Designing a minibinder against a YopX domain protein

A tryptophan on one of the target's strands marks this site, among tyrosines and aliphatic side chains with a few charges nearby. The target is a YopX protein domain-containing protein from Bacillota, possibly just one domain of it.

Target: MKHTFIFLPGTWNVNGKYYDINGNETLVQGESVIIHSDNLWLNKGYMKLLGDEPIEIRNQYEIIPFQQDFTTWESFNPSIGRLTGRFMVVDDTIISLCVSEDGNYSGSECMIKVSDMLYKSRGFAFKDNEKLSSWSVELTKAN

Starting binder: MPFDYFIAALLASTSIEELEAFLSSMEDYLKRFLEERERNGEDDDEELKDDEEYYREIIRYVERRIERLKNQ

Backbone model:
């Protein structure tokens, strides 16, 4: 399966739902920008939690360019530190697994290709063996 | 995803203790960020100034959350 998200530079709009530890739903909207350079791909952007007090949360993923179906990525979180992760492509899905440097935080995300212009992403985050959050979003190619 | 799901989870916490620990971590990070920016002579860099405002907004949000929870 040829992929477009991450594999091509461009901008994606993000819309969907975020679920807290108790399953409470909050709408989210945001943007993901994929930038390619010779030895590094960036996924940079933000999402807004659209609850009673809206807040924008930013992040940046530094991705080693794919050679085949596997690569690694890093992200830095000001509170929990460095996250390291892996991407694996399995057919129509880009699967991500990550863990914090101290091992206490982990997460997973599946980004399912629906079309060249649309992905559905679902995932979760844990602290130790306890759920922190989950999400279900759509990534729509903007340009 | 360009979204820090771990910060999002911490921002949604109802534990004052957890929020205070997160606040302390963010304040320590902001201090180190500003010291490094000054050390590198980058105090006028527009992108780094925008990053500073982002960190301060997260800090203010957490402070409001803590205050609200203490007044319940």
């Amino acid at each position: 399966m040829k992929h477009t998200f991450i594999f091509l530079p461009g901008t994606w709009n993000v819309n969907g739902k975020y679920y807290d530890i108790n399953g409470n739903e909050t709408l989210v909207q945001g943007e993901s920008v994929i930038i390619h350079s010779d030895n590094l791909w960036l996924n940079k952007g933000y999402m807004k939690l659209l609850g009673d007090e809206p807040i924008e949360i930013r992040n940046q993923y530094e991705i080693i360019p794919f050679q085949q179906d596997f690569t690694t990525w890093e992200s830095f979180n000001p509170s929990i530190g460095r996250l390291t992760g892996r991407f694996m492509v399995v057919d129509d899905t880009i699967i991500s697994l990550c863990v914090s440097e101290d091992g206490n935080y982990s997460g997973s995300e599946c980004m399912i290709k629906v079309s060249d212009m649309l992905y559905k992403s679902r995932g979760f985050a844990f602290k130790d063996n306890e759920k922190l959050s989950s999400w279900s979003v759509e990534l729509t190619k903007a340009n | 995803m360009p979204f820090d799901y771990f910060i999002a989870a911490l921002l949604a916490s109802t534990s004052i203790e957890e929020l205070e620990a997160f606040l302390s971590s963010m304040e320590d990070y902001l201090k180190r960020f500003l010291e490094e920016r000054e050390r590198n002579g980058e105090d006028d860099d527009e992108e780094l100034k925008d990053d500073e405002e982002y960190y301060r907004e997260i800090i203010r949000y957490v402070e409001r959350r803590i205050e609200r929870l203490k007044n319940q």

The 72-residue binder has three helices. Its N-terminal loop and first helix lie against the target's Tyr18, Met47 and Trp135, its second helix meets the loop at Pro78 and Ser79, and its third follows the stretch from Glu53 to Arg58. All structures and shifts in binding here are computed, and none has been checked by measurement. Each variant is built on the current lead, initially the starting binder, and compared with it.

1. D50S is predicted to be indistinguishable from the current lead. In the binder's third helix, a salt bridge to the target's Arg58 becomes a hydrogen bond, so the charge seems dispensable.

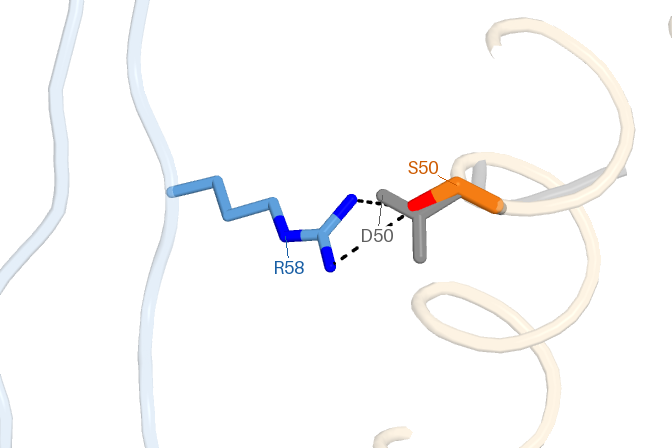
D50S beside the target's Arg58, with the old side chain gray, the new one orange and target residues blue. Only one of the repeated predictions is pictured each time, with dashes for its possible hydrogen bonds; the text counts only contacts that most of the models share.

2. Once P2H+F3Y is made, the modelled interaction is preserved. The binder's N-terminal loop rearranges: His2 leaves the target's Ser32 and Gly45 for Trp73 and its neighbours, while Tyr3 leaves Tyr18 and Met47 and hydrogen-bonds to Asn77. The new contacts apparently offset the old.

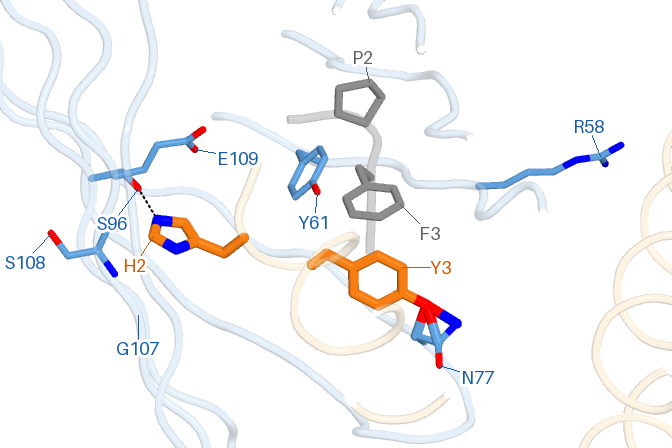
P2H+F3Y, with the old binder laid onto the new pose, near target residues including Tyr61, Asn77 and Ser96.

3. The F3S+Y54V variant is expected to bind about as tightly as the current lead. The binder's Ser3 gives up a hydrophobic patch but hydrogen-bonds to the target's Asn59. Val54, in the third helix, loses the target's Ile57 and a hydrogen bond to the Arg58 backbone. Neither aromatic ring looks indispensable in this combination.

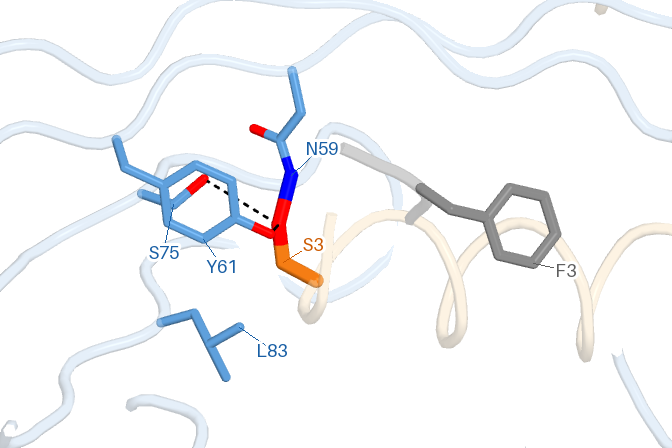
F3S, with the old binder laid onto the new pose, near the target's Asn59, Tyr61, Ser75 and Leu83.

4. Y54M+E57D is a predicted step back. The binder's Met54 still rests against the target's Ile57 and Arg58 but lacks the backbone hydrogen bond, while Asp57, like the glutamate, only grazes Ile55. Variant 3 lost that bond without penalty, so the contacts leave this decline unexplained.

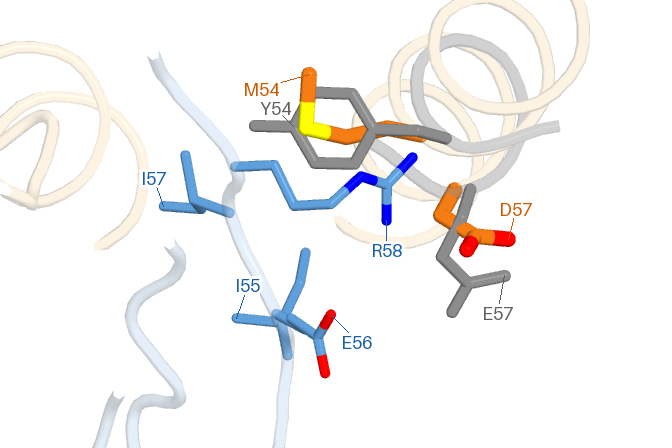
Y54M+E57D beside the target's Ile55, Glu56, Ile57 and Arg58.

5. Carrying S25M, the binder should attach with equal firmness in the model. This second-helix serine only brushes the target's Pro78 and Ser79. Methionine leans on Ser79, but a small polar partner probably offers it little to bury.

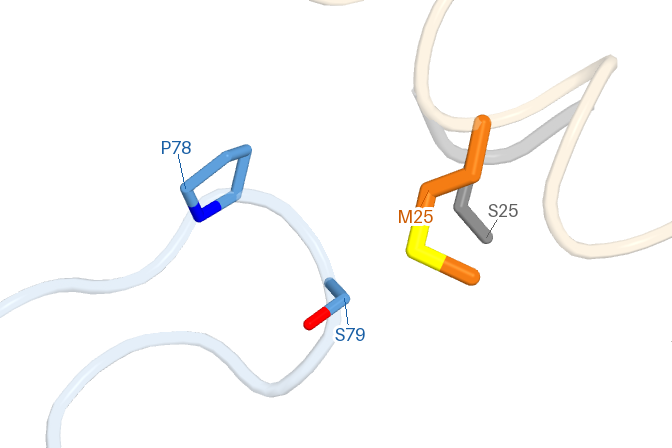
S25M beside the target's Pro78 and Ser79.

6. E18Y+Y54Q is predicted to be looser than the current lead. The binder's new Tyr18, in the second helix, gains a hydrogen bond to the target's Glu130. Gln54 keeps the bond to the target's Arg58 backbone but loses Ile57, and the pose shifts. Either change could be responsible.

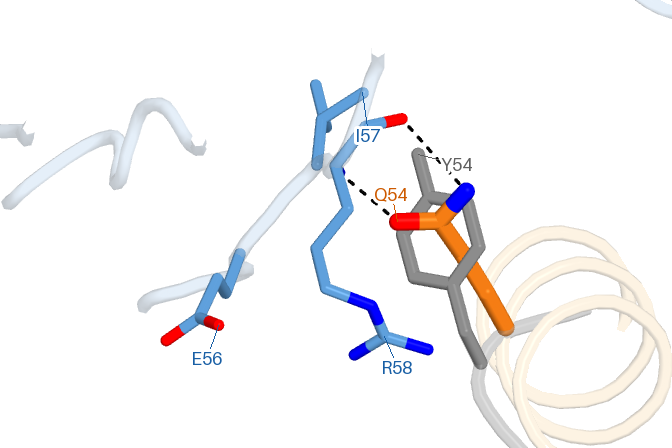
Y54Q beside the target's Glu56, Ile57 and Arg58.

7. With E57M in place, the computed interaction is essentially unchanged. The binder's third helix now sets a methionine against the target's Ile55, which glutamate scarcely reached. The chemistry matches, but the contact may be too peripheral to matter.

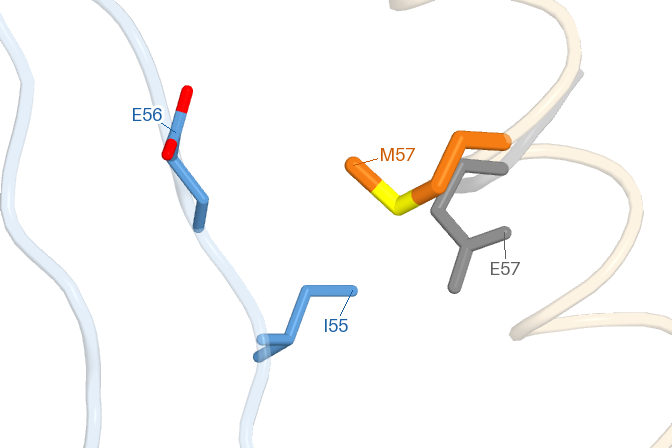
E57M beside the target's Ile55 and Glu56.

8. The P2A+E36A complex is modelled as about as tight as the current lead's. The binder's Ala2 stays by the target's Gly45 and moves its backbone hydrogen bond from Asn59 to Tyr46, an apparently even exchange. Position 36, in the second helix, has no lasting target contact either way.

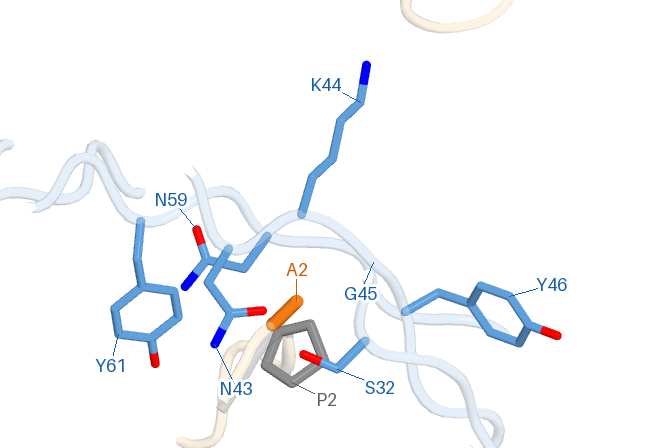
P2A near target residues including Gly45, Tyr46 and Asn59.

9. Y5F makes no predicted difference. At the start of the binder's first helix, phenylalanine touches the target's Tyr18, Met47 and Trp135 just as tyrosine does, suggesting that the hydroxyl contributes little.

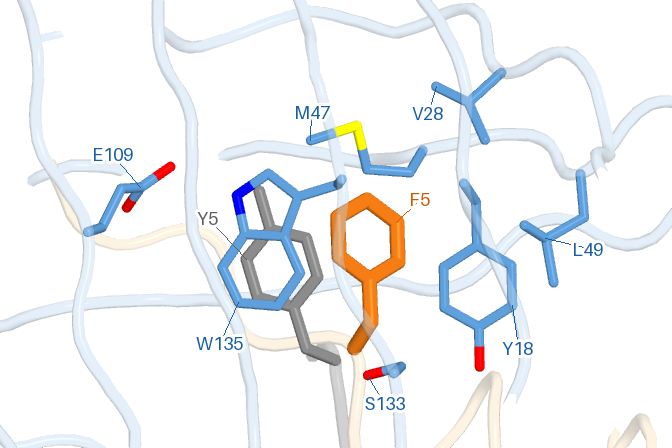
Y5F among target residues including Tyr18, Met47 and Trp135.

10. Carrying L11H, the binder is expected to attach less firmly. Leu11, in its first helix, nestles against the target's Ile55 and Ile57, whereas histidine contacts Tyr18 and Leu49 instead. A polar ring is probably a poor substitute for leucine against these isoleucines.

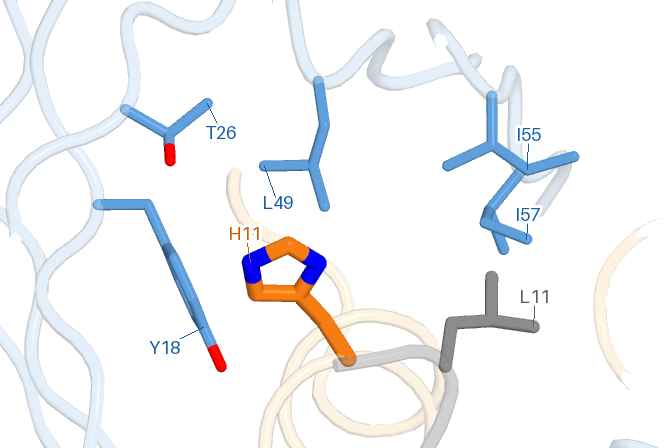
L11H near the target's Tyr18, Thr26, Leu49, Ile55 and Ile57.

11. Y5P+Y29F is predicted to be tighter and becomes the current lead. The binder's Pro5 leaves the target's Tyr18 and Met47, keeps Trp135 and adds Ala125. Meanwhile the binder's Pro2 reaches Met47, Phe3 reaches Trp135, and Asp4 forms a backbone hydrogen bond with Arg58. Proline suits the start of a helix, and its smaller ring may let the loop settle in. In the second helix, Phe29 retains the target's Phe76 and Pro78. Neither change is tested alone, so the gain belongs to the pair.

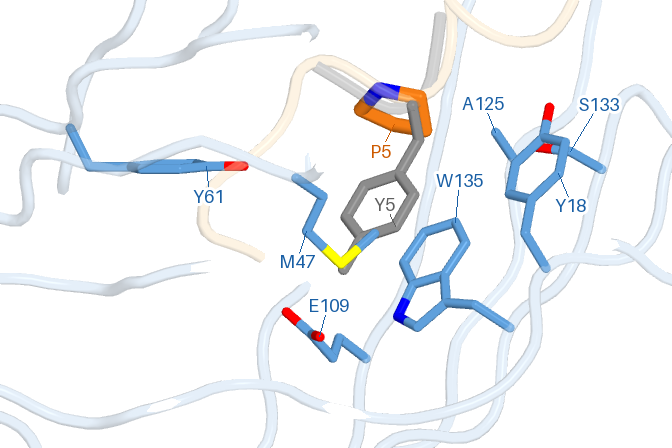
Y5P among target residues including Tyr18, Met47, Ala125 and Trp135.

12. Once M1S is made, the modelled interaction strengthens, and this change is carried forward too. The binder's first residue sheds contacts with the target's Met47 and Val137, keeps Trp135 and its backbone hydrogen bonds to Tyr61 and Glu109, and adds a side-chain bond to Tyr61. A small hydroxyl-bearing residue seems to suit these polar groups better than a long hydrophobic one.

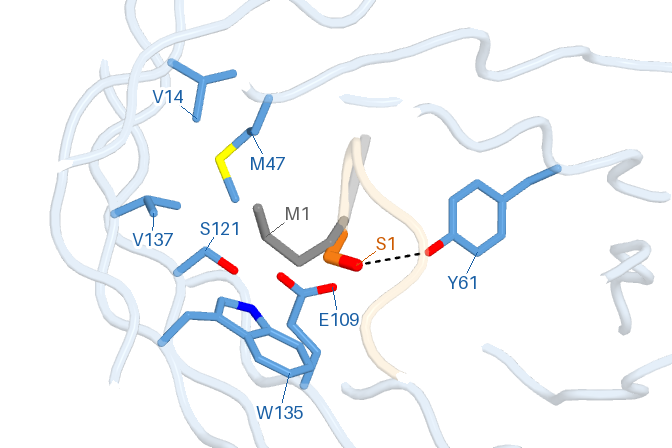
M1S among target residues including Tyr61, Glu109 and Trp135.

13. The A8I variant is predicted to bind far less tightly than the current lead. Ala8, in the binder's first helix, touches the target's Tyr18, and isoleucine also reaches Leu49 and Ile57. But the binder's Pro2 and Asp4 lose backbone hydrogen bonds to the target's Asn59 and Arg58, and its Phe3 loses Ile57. The branched side chain probably acts as a wedge, unseating the loop.

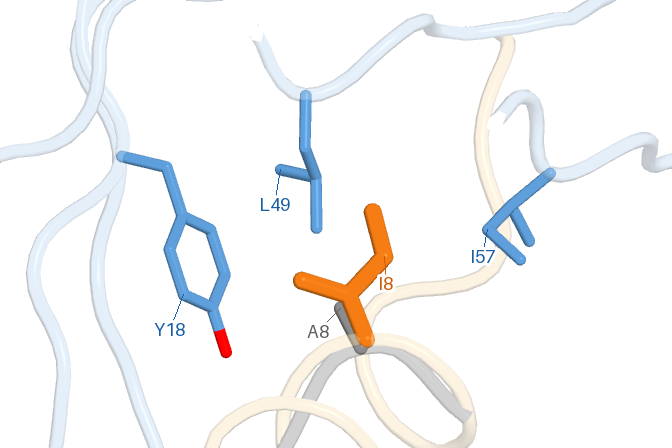
A8I beside the target's Tyr18, Leu49 and Ile57.

14. P2G+Y61F is a computed regression. The binder's Gly2 keeps its backbone hydrogen bonds and adds one to the target's Ser32, but gives up proline's packing against Val14, Gly45, Tyr46 and Met47. Phe61, in the binder's third helix, still touches the target's Glu53 and Ile55. The lost packing is the more obvious suspect.

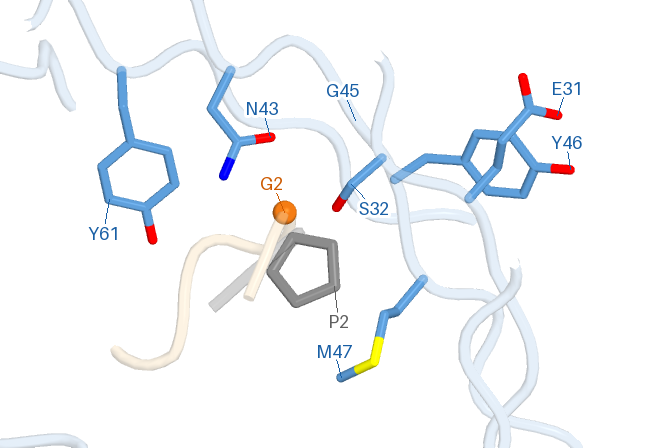
P2G near target residues including Ser32, Gly45, Tyr46 and Met47.

15. Carrying Y61F alone, the binder is expected to hold just as firmly. Its ring meets the target's Glu53 and Ile55 with or without the hydroxyl, which points to P2G as the liability in variant 14.

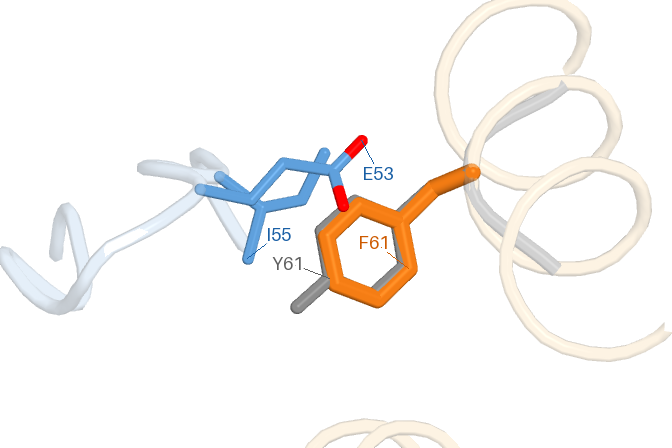
Y61F beside the target's Glu53 and Ile55.

16. F3W+P5M is predicted to be much looser than the current lead. The binder's Trp3 abandons the target's Tyr18, Met47, Ile57 and Trp135 for Tyr61, Asn77 and Leu83. Met5 trades the target's Ala125 for Tyr18, and the binder's Ser1 loses its backbone bond to Tyr61. Added bulk plausibly disrupts the loop's fit, though the two changes cannot be separated.

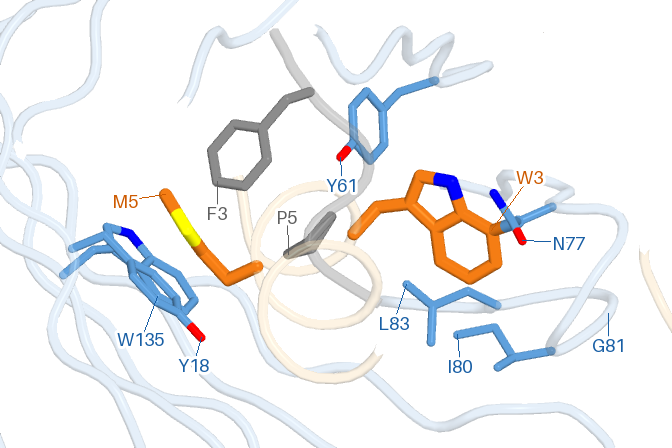
F3W+P5M, with the old binder laid onto the new pose, near target residues including Tyr18, Tyr61 and Trp135.

17. Once P2G+D50S is made, the modelled interaction weakens. The binder's Gly2 again loses proline's packing, and Ser50 again trades the salt bridge with the target's Arg58 for a hydrogen bond. D50S was neutral earlier, so glycine is the likely cause. Histidine and alanine were tolerated at position 2 in the starting binder, suggesting that having no side chain, or too flexible a backbone, is the problem.

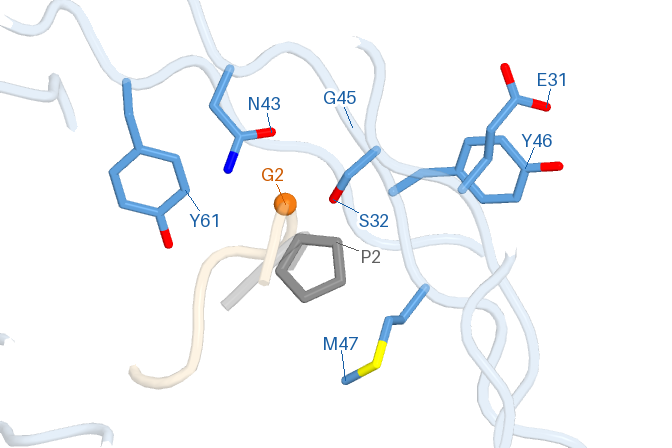
P2G near target residues including Glu31, Ser32, Gly45 and Met47.

18. The L34V complex is computed to be as tight as the current lead's. Neither residue at this position in the binder's second helix keeps any steady hold on the target.

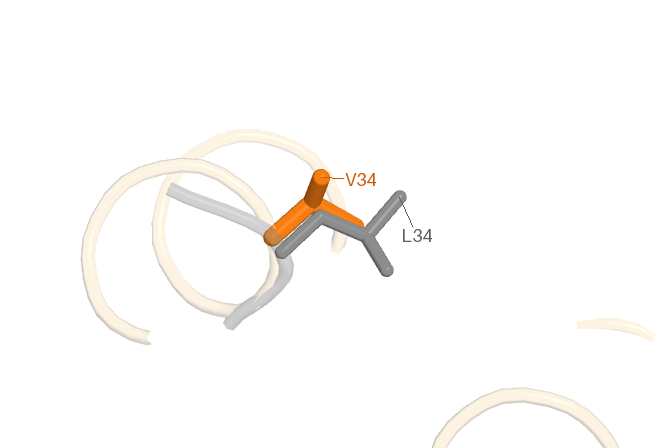
L34V, with no target residue close enough to be drawn.

19. S25I+D50S brings no predicted change. The binder's Ile25 swaps a hydrogen bond to the target's Ser79 for packing, and Ser50 hydrogen-bonds to Arg58 in place of the salt bridge. Both positions again appear permissive.

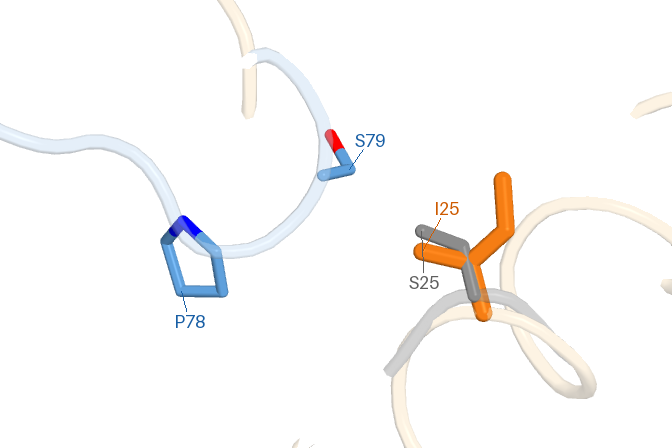
S25I beside the target's Pro78 and Ser79.

The best design overall is variant 12, carrying M1S+Y5P+Y29F. It is predicted to bind far better than the starting binder, with a confidently modelled interface.

Final binder: SPFDPFIAALLASTSIEELEAFLSSMEDFLKRFLEERERNGEDDDEELKDDEEYYREIIRYVERRIERLKNQ

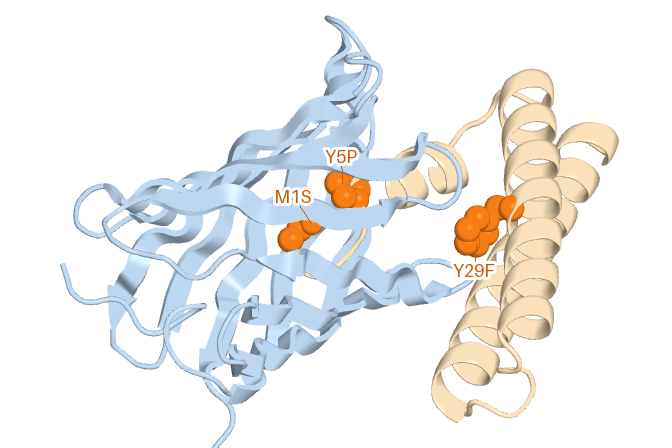
The final complex, with the target pale blue, the binder pale orange and side chains that differ from the start as orange spheres.

The predictions favor a binder whose N-terminal loop fits closely and hydrogen-bonds through its backbone to the target. That means serine at position 1 by the target's Tyr61 and Glu109, proline at 2 over Val14 and Met47, and phenylalanine at 3 among Tyr18, Met47 and Trp135. Proline at 5, against the target's Trp135, is favored in company with Phe29 against Phe76 and Pro78. The first helix does best with a small residue at 8 and an aliphatic one at 11. The binder's Phe6, set among the target's Ile80, Leu83, Tyr105 and Leu132, looks central but is never varied, nor are the salt bridges from its Arg64 and Arg68 to the target's Glu53.

Binder positions 25 and 50 tolerate substitution, and 61 accepts either tyrosine or phenylalanine. Tyrosine is the cautious choice at 54, where paired changes give mixed results. The predictions argue against glycine at 2, branched bulk at 8, histidine at 11, and tryptophan at 3 combined with methionine at 5. Extra hydrophobic contact appears to be a poor bargain when it dislodges the N-terminal loop.